The target is a STAS domain-containing protein from Janibacter.

Target sequence: MTALTPVGGVGATRVRVHVPFDLRHSADLRQGFVTAIREGSELLVDISDSTVVDQVGFATLVGAHARAARAGRRLRFTGADERTTRLLRRAGLVRLLEDAPAPSRLRPSLAV

Starting nanobody (VHH), numbered sequentially along the chain: QVQLQESGGGLVQPGGSLRLSCAASGFTSDNAVMSWVRQAPGEGREWVSAILVSNGITYYADSVKGRFTIARDNVKNTLYLLMDSLKSDDTAVYYCARLDFSRGSGDFSVIWGQGTQVTVSS

Predicted structure:
Amino acid sequence: MTALTPVGGVGATRVRVHVPFDLRHSADLRQGFVTAIREGSELLVDISDSTVVDQVGFATLVGAHARAARAGRRLRFTGADERTTRLLRRAGLVRLLEDAPAPSRLRPSLAV
Amino acid sequence: QVQLQESGGGLVQPGGSLRLSCAASGFTSDNAVMSWVRQAPGEGREWVSAILVSNGITYYADSVKGRFTIARDNVKNTLYLLMDSLKSDDTAVYYCARLDFSRGSGDFSVIWGQGTQVTVSS
């Protein structure tokens, strides 16, 4: 039983996440990403059935992107719910999302 | 009021070392991630390293693994980034950030410091 499964698509490598990004699932998520990234393709990670629950889940998500970058692979997330999208935007990581806007010339707003 | 203040940046030769500090005040929870993020001129932000506040588990971008060490002093409430074997492409503004996750409500907050400049040049 794996946390990630392939999703077919013409010319693209895509996986779907079946568990939340949290402490409980972090080991399974990490192993799933290790396997998916070793296939040597650009990776689109569908998180439409998932969400970032806690700080361990957040670190696991960011760590997966960092691992892909070392392998020379681009990893992006699609299907993020509104909460996860706001989290990544406020953390300055909107580029992890598919179809992220062009880089801002100014920092994202730092509301207090 | 919650605040983050970075310090310790400067000019250093390739192969050199620096220690960045991020003083934190006003925090009441350990359900958080603290991180370092850098931005080189003309580039987007690059995540560098993170530490889980509750248990000290650390994470590193592969580009800095083995050269950089993230650490936290719980008594001083200060986050550090120890940078060894610096290269010219480590030149950037380094930001400290803290993500807090609320227990029970699922809410989160994100706070950034103002950044400290690191320049690696011969």

All structures and binding effects described here are computed predictions, not experimental measurements.

## Round 1: F101L

Leucine replaces F101 in the binder's CDR3, whose ring rests against target V53, D54, Q55, F58 and L87. The variant is a poorer predicted binder than the starting design, which remains the template. No reliable binding pose emerges, possibly because leucine, although hydrophobic, cannot cover the same surface as the ring.

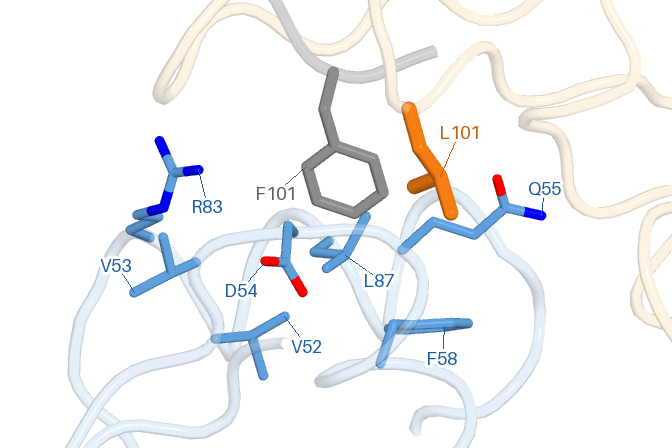
F101L with target V53, D54, Q55, F58 and L87, showing the old side chain in gray, the new one in orange and target residues in blue. In every panel, a dashed line is a polar contact in that particular model; the description keeps to bonds found in a majority of the models.

## Round 2: G106W

G106 in CDR3, which makes a backbone hydrogen bond to target R83, becomes tryptophan. This gives a poorer predicted binder, and the template stays. The variant's placement is uncertain. A bulky indole may crowd the loop, or the loop may need the backbone freedom of glycine.

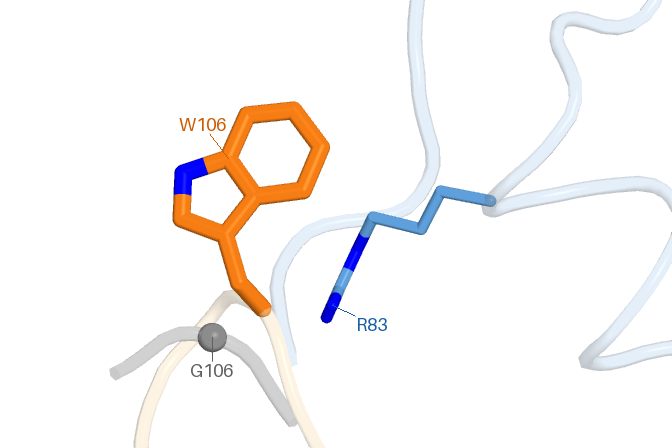
G106W with target R83.

## Round 3: F101Y

F101Y adds a hydroxyl to the binder ring that contacts target V53 to Q55, F58 and L87. The result is a poorer predicted binder and is set aside. Its contacts cannot be assigned reliably, but aromaticity alone appears insufficient: the hydroxyl may lack room or a hydrogen-bond partner.

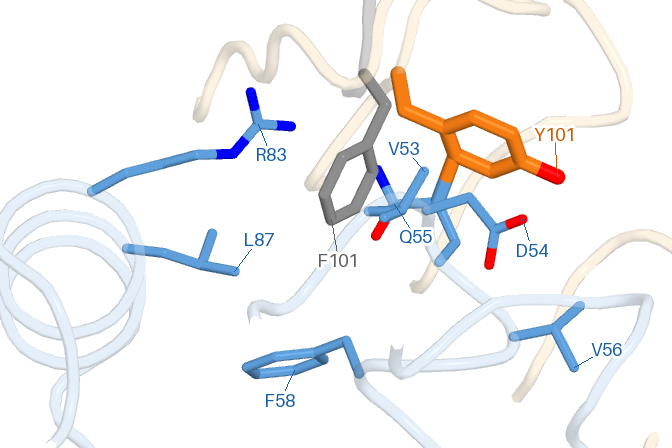
F101Y with target V53, D54, Q55, F58 and L87.

## Round 4: L99E

Glutamate replaces L99, a CDR3 residue lying against target F58 and L87. The template remains the better predicted binder. The variant has no dependable pose, plausibly because a carboxylate gives up favorable hydration when set against nonpolar side chains.

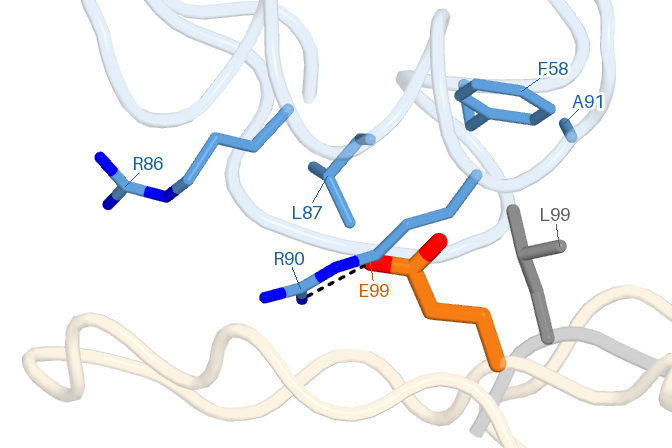
L99E with target F58, R86, L87, R90 and A91.

## Round 5: L99F and F101L

Two binder residues exchange identities. In the template both touch target F58 and L87, and F101 also reaches target V53 to Q55. The exchange yields a poorer predicted binder and is dropped. The complex is too uncertain to interpret. Since composition is unchanged, the location of each shape probably matters, although the effect of L99F is not isolated.

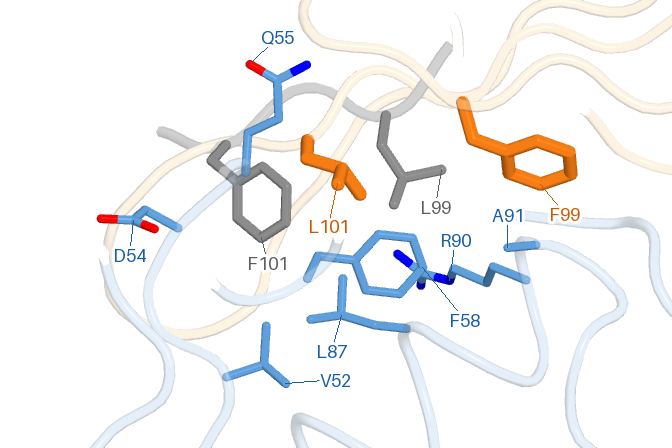
L99F and F101L with target Q55, F58, L87 and A91.

## Round 6: G106E and V110E

Glutamates replace two CDR3 residues: G106, hydrogen-bonded through its backbone to target R83, and V110, which leans on target R90. Together they make a poorer predicted binder, and neither is kept. No trustworthy pose results, despite the opposite charges. Lost loop flexibility or lost nonpolar contact could be responsible, and the pair cannot distinguish between them.

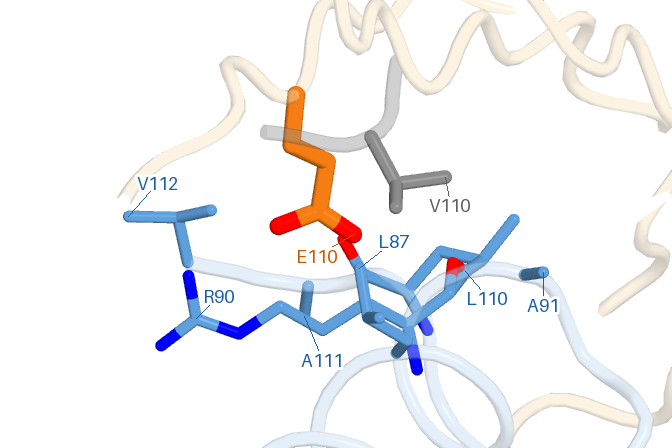
V110E with target L87, R90 and A91.

## Round 7: F101H

Histidine takes the place of binder F101 on the patch formed by target V53 to Q55, F58 and L87. Relative to the template, which is retained, this is a poorer predicted binder. Its binding mode is unresolved. The smaller, more polar imidazole probably matches the hydrophobic side chains of the patch less well.

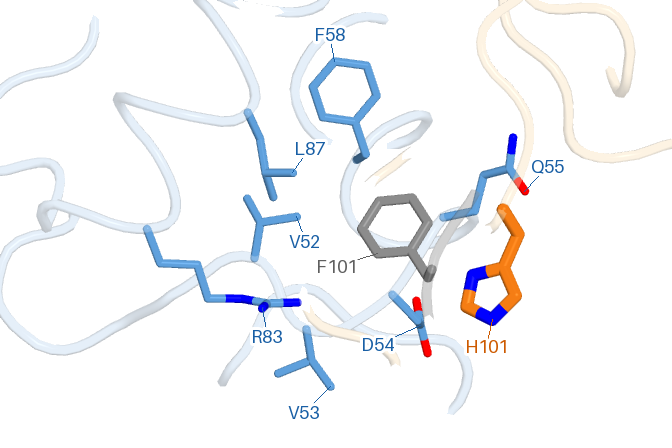
F101H with target V53, D54, Q55, F58 and L87.

## Round 8: F101D

F101D puts a short acidic side chain where the binder's phenyl ring meets target V53 to Q55, F58 and L87. A poorer predicted binder results, so phenylalanine stays. The variant cannot be placed with confidence. Aspartate removes most of the nonpolar surface and may also be repelled by target D54.

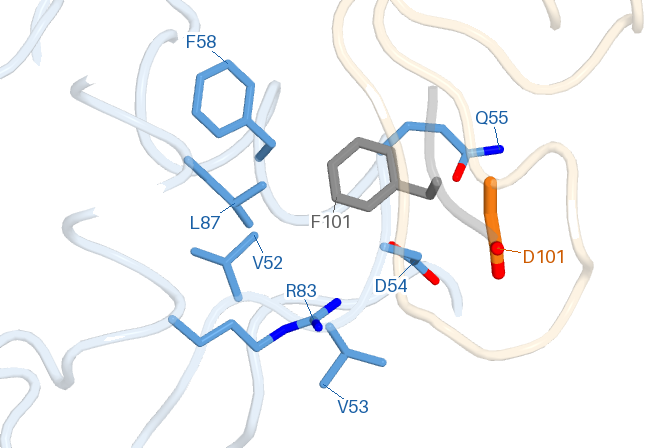
F101D with target V53, D54, Q55, F58 and L87.

## Round 9: L99Y

Binder L99, in contact with target F58 and L87, becomes tyrosine. The replacement produces a poorer predicted binder and is not adopted. No well-defined pose is available, but a long, rigid phenol may not fit a space that accommodates leucine.

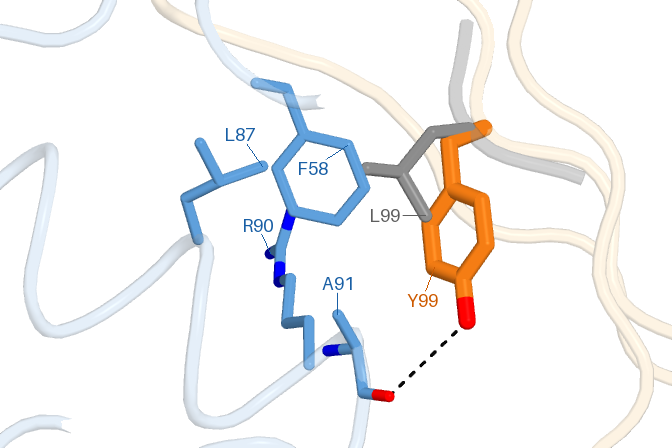
L99Y with target F58, L87, R90 and A91.

## Round 10: N31R

Arginine replaces N31 in CDR1, which only grazes target Q55. The variant is a far better predicted binder and becomes the template. R31 now lies against target Q55, while binder L99 loses contact with target L87. The longer side chain probably closes a gap that asparagine leaves. Its positive charge might also suit neighboring target D54, although no salt bridge is evident.

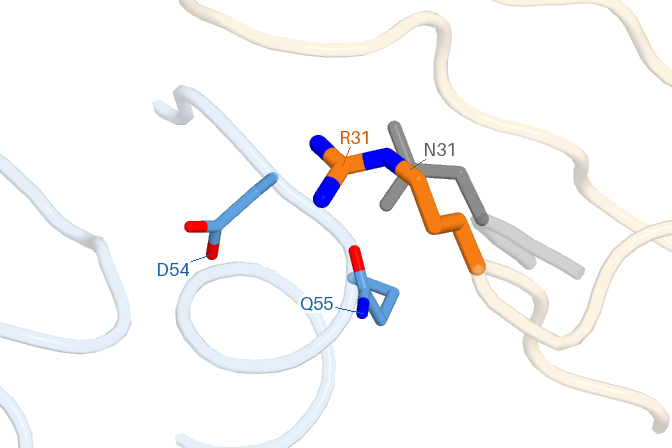
N31R with target D54 and Q55.

## Round 11: R31L

The newly introduced R31, resting on target Q55, is changed to leucine. This makes a far poorer predicted binder, and arginine is retained. L31 scarcely reaches target Q55, and binder L99 regains target L87 while losing target A91. Since neither leucine nor asparagine makes the full contact, arginine's reach, its charge or both seem to matter.

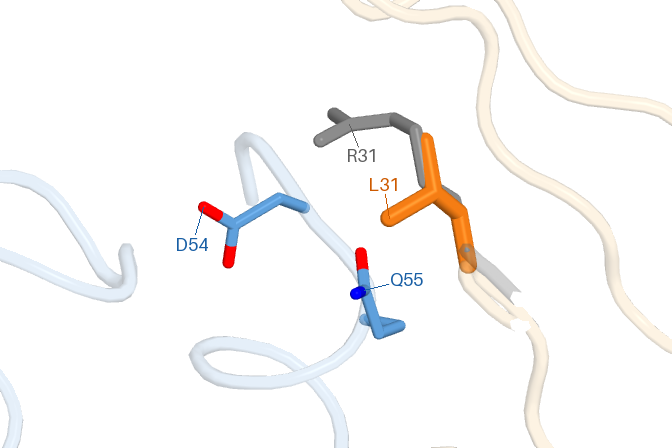
R31L with target D54 and Q55.

## Round 12: S105D and S109N

Two CDR3 serines, neither in consistent contact with the target, are replaced together. The double variant is a better predicted binder, and both replacements join N31R in the template.

D105 still has no persistent partner, and N109 only brushes target R90. Elsewhere, binder D107 gains salt bridges to target R83 and R86, and binder D62 loses contact with target A69. The benefit may therefore be indirect, through a loop conformation that presents D107 to the arginines. Neither replacement can be credited alone.

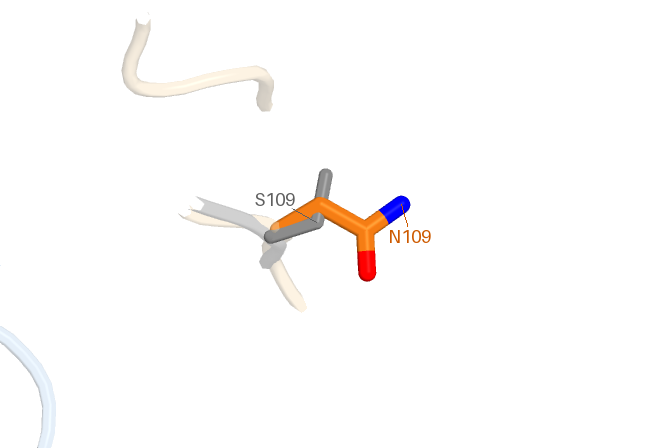
S109N, with no target residue near enough to be drawn.

## Round 13: R31L and V33Q

Both replacements fall in CDR1, where R31 touches target Q55 and V33 touches target Q55 and F58. The combination is a far poorer predicted binder, leaving the template unchanged. No credible pose is obtained. R31L was already costly alone in an earlier template. A polar glutamine beside target F58 may add to that cost, but its share is unknown.

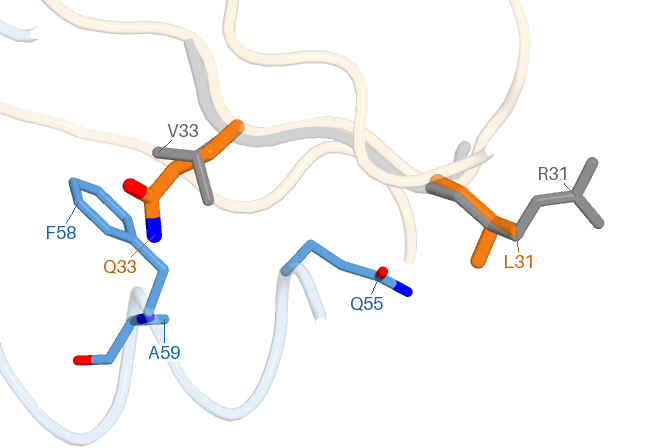
R31L and V33Q, laid onto the template's pose, with target Q55, F58 and A59.

## Round 14: L99H and G106A

Histidine replaces binder L99, which now contacts target F58 and A91, and alanine replaces binder G106, the backbone partner of target R83. The outcome is a far poorer predicted binder, and both are discarded. The new contacts are indeterminate. Polarity at position 99 or reduced backbone freedom at 106 would each fit earlier rounds, but their effects are not separated here.

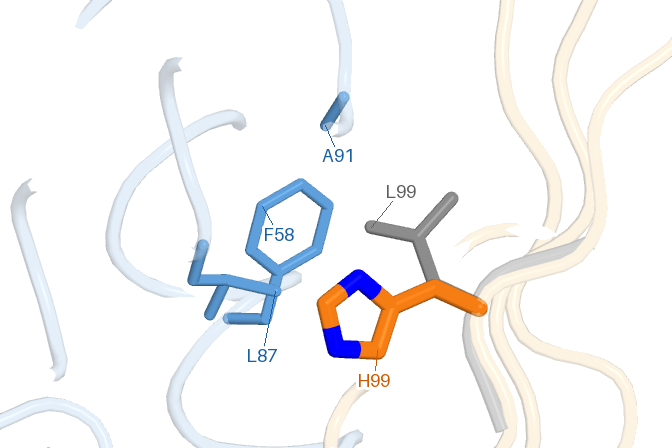
L99H, laid onto the template's pose, with target F58, L87 and A91.

## Round 15: L99I

Binder L99, set against target F58 and A91, becomes its isomer isoleucine. The replacement gives a better predicted binder and enters the template. I99 touches the same target residues, so the contacts do not explain the gain. Branching nearer the backbone may refine the fit or steady the base of CDR3 while preserving size and hydrophobicity.

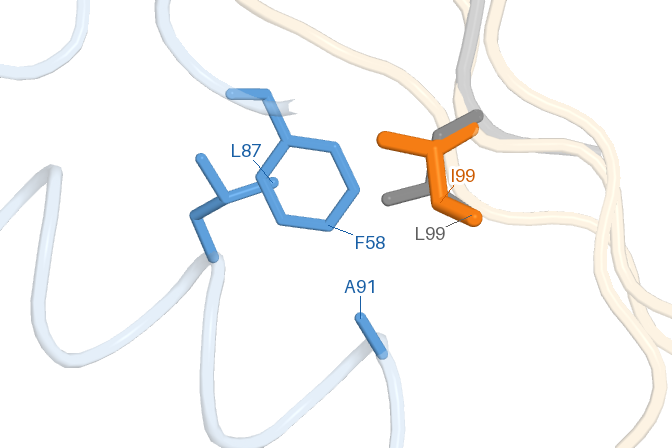
L99I with target F58, L87 and A91.

## Round 16: F108R

Arginine replaces F108 in CDR3, whose ring lies along the helical target residues R83, R86, L87 and R90. The variant is a far poorer predicted binder and is not carried forward.

The pose shifts, and R108 makes a backbone hydrogen bond to target R90 in place of the ring's packing. Binder F101 loses target V53, and target R83 loses both its hydrogen bond with binder G106 and its salt bridge with binder D107. A phenyl ring can rest on leucine and on the nonpolar stems of arginines, whereas another positive charge is probably repelled.

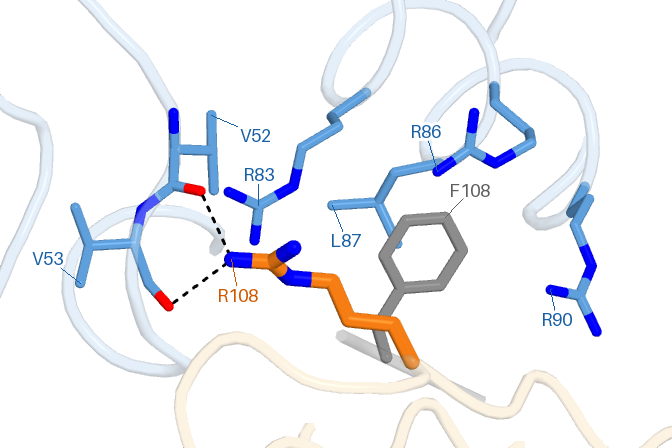
F108R with target V53, R83, R86, L87 and R90.

## Final design and target preferences

The best design carries N31R, L99I, S105D and S109N. It is a far better predicted binder than the starting nanobody, and its interface is modelled with confidence.

Final sequence: QVQLQESGGGLVQPGGSLRLSCAASGFTSDRAVMSWVRQAPGEGREWVSAILVSNGITYYADSVKGRFTIARDNVKNTLYLLMDSLKSDDTAVYYCARIDFSRGDGDFNVIWGQGTQVTVSS

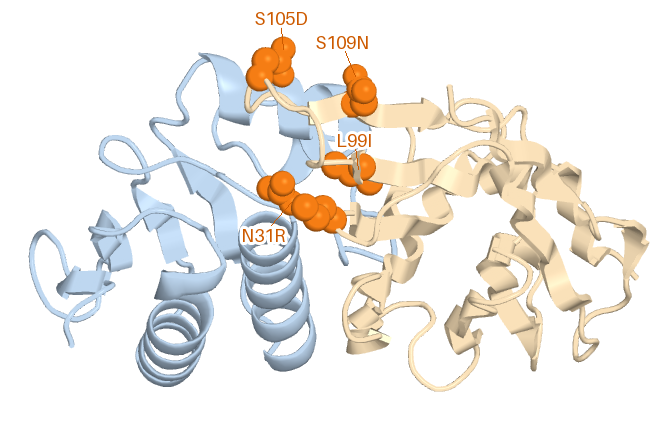
The whole final complex, with the target in pale blue, the binder in pale orange and side chains that differ from the start as orange spheres.

The predictions favor a closely fitted hydrophobic center over target F58, L87 and A91. In the binder, this means phenylalanine at 101, preferred to leucine, tyrosine, histidine and aspartate, and a medium-sized aliphatic residue at 99, with isoleucine ahead of leucine. Near target Q55, they favor the long side chain of binder R31, accompanied by V33.

Along target R83, R86 and R90, the favored binder combines the F108 ring with D107 salt bridges and backbone hydrogen bonds from G106 and V110, perhaps supported by the D105 and N109 pair. Binder W47, L52, Y59 and W112 extend the packing to target residues including A59, V62, A91 and L93, although no round tests these binder positions.

The predictions disfavor polar or aromatic residues at binder position 99, shorter side chains at 31, tryptophan at 106 and arginine at 108. Acidic residues appear to help only when suitably placed, since paired glutamates at 106 and 110 give a poorer predicted binder despite the nearby target arginines.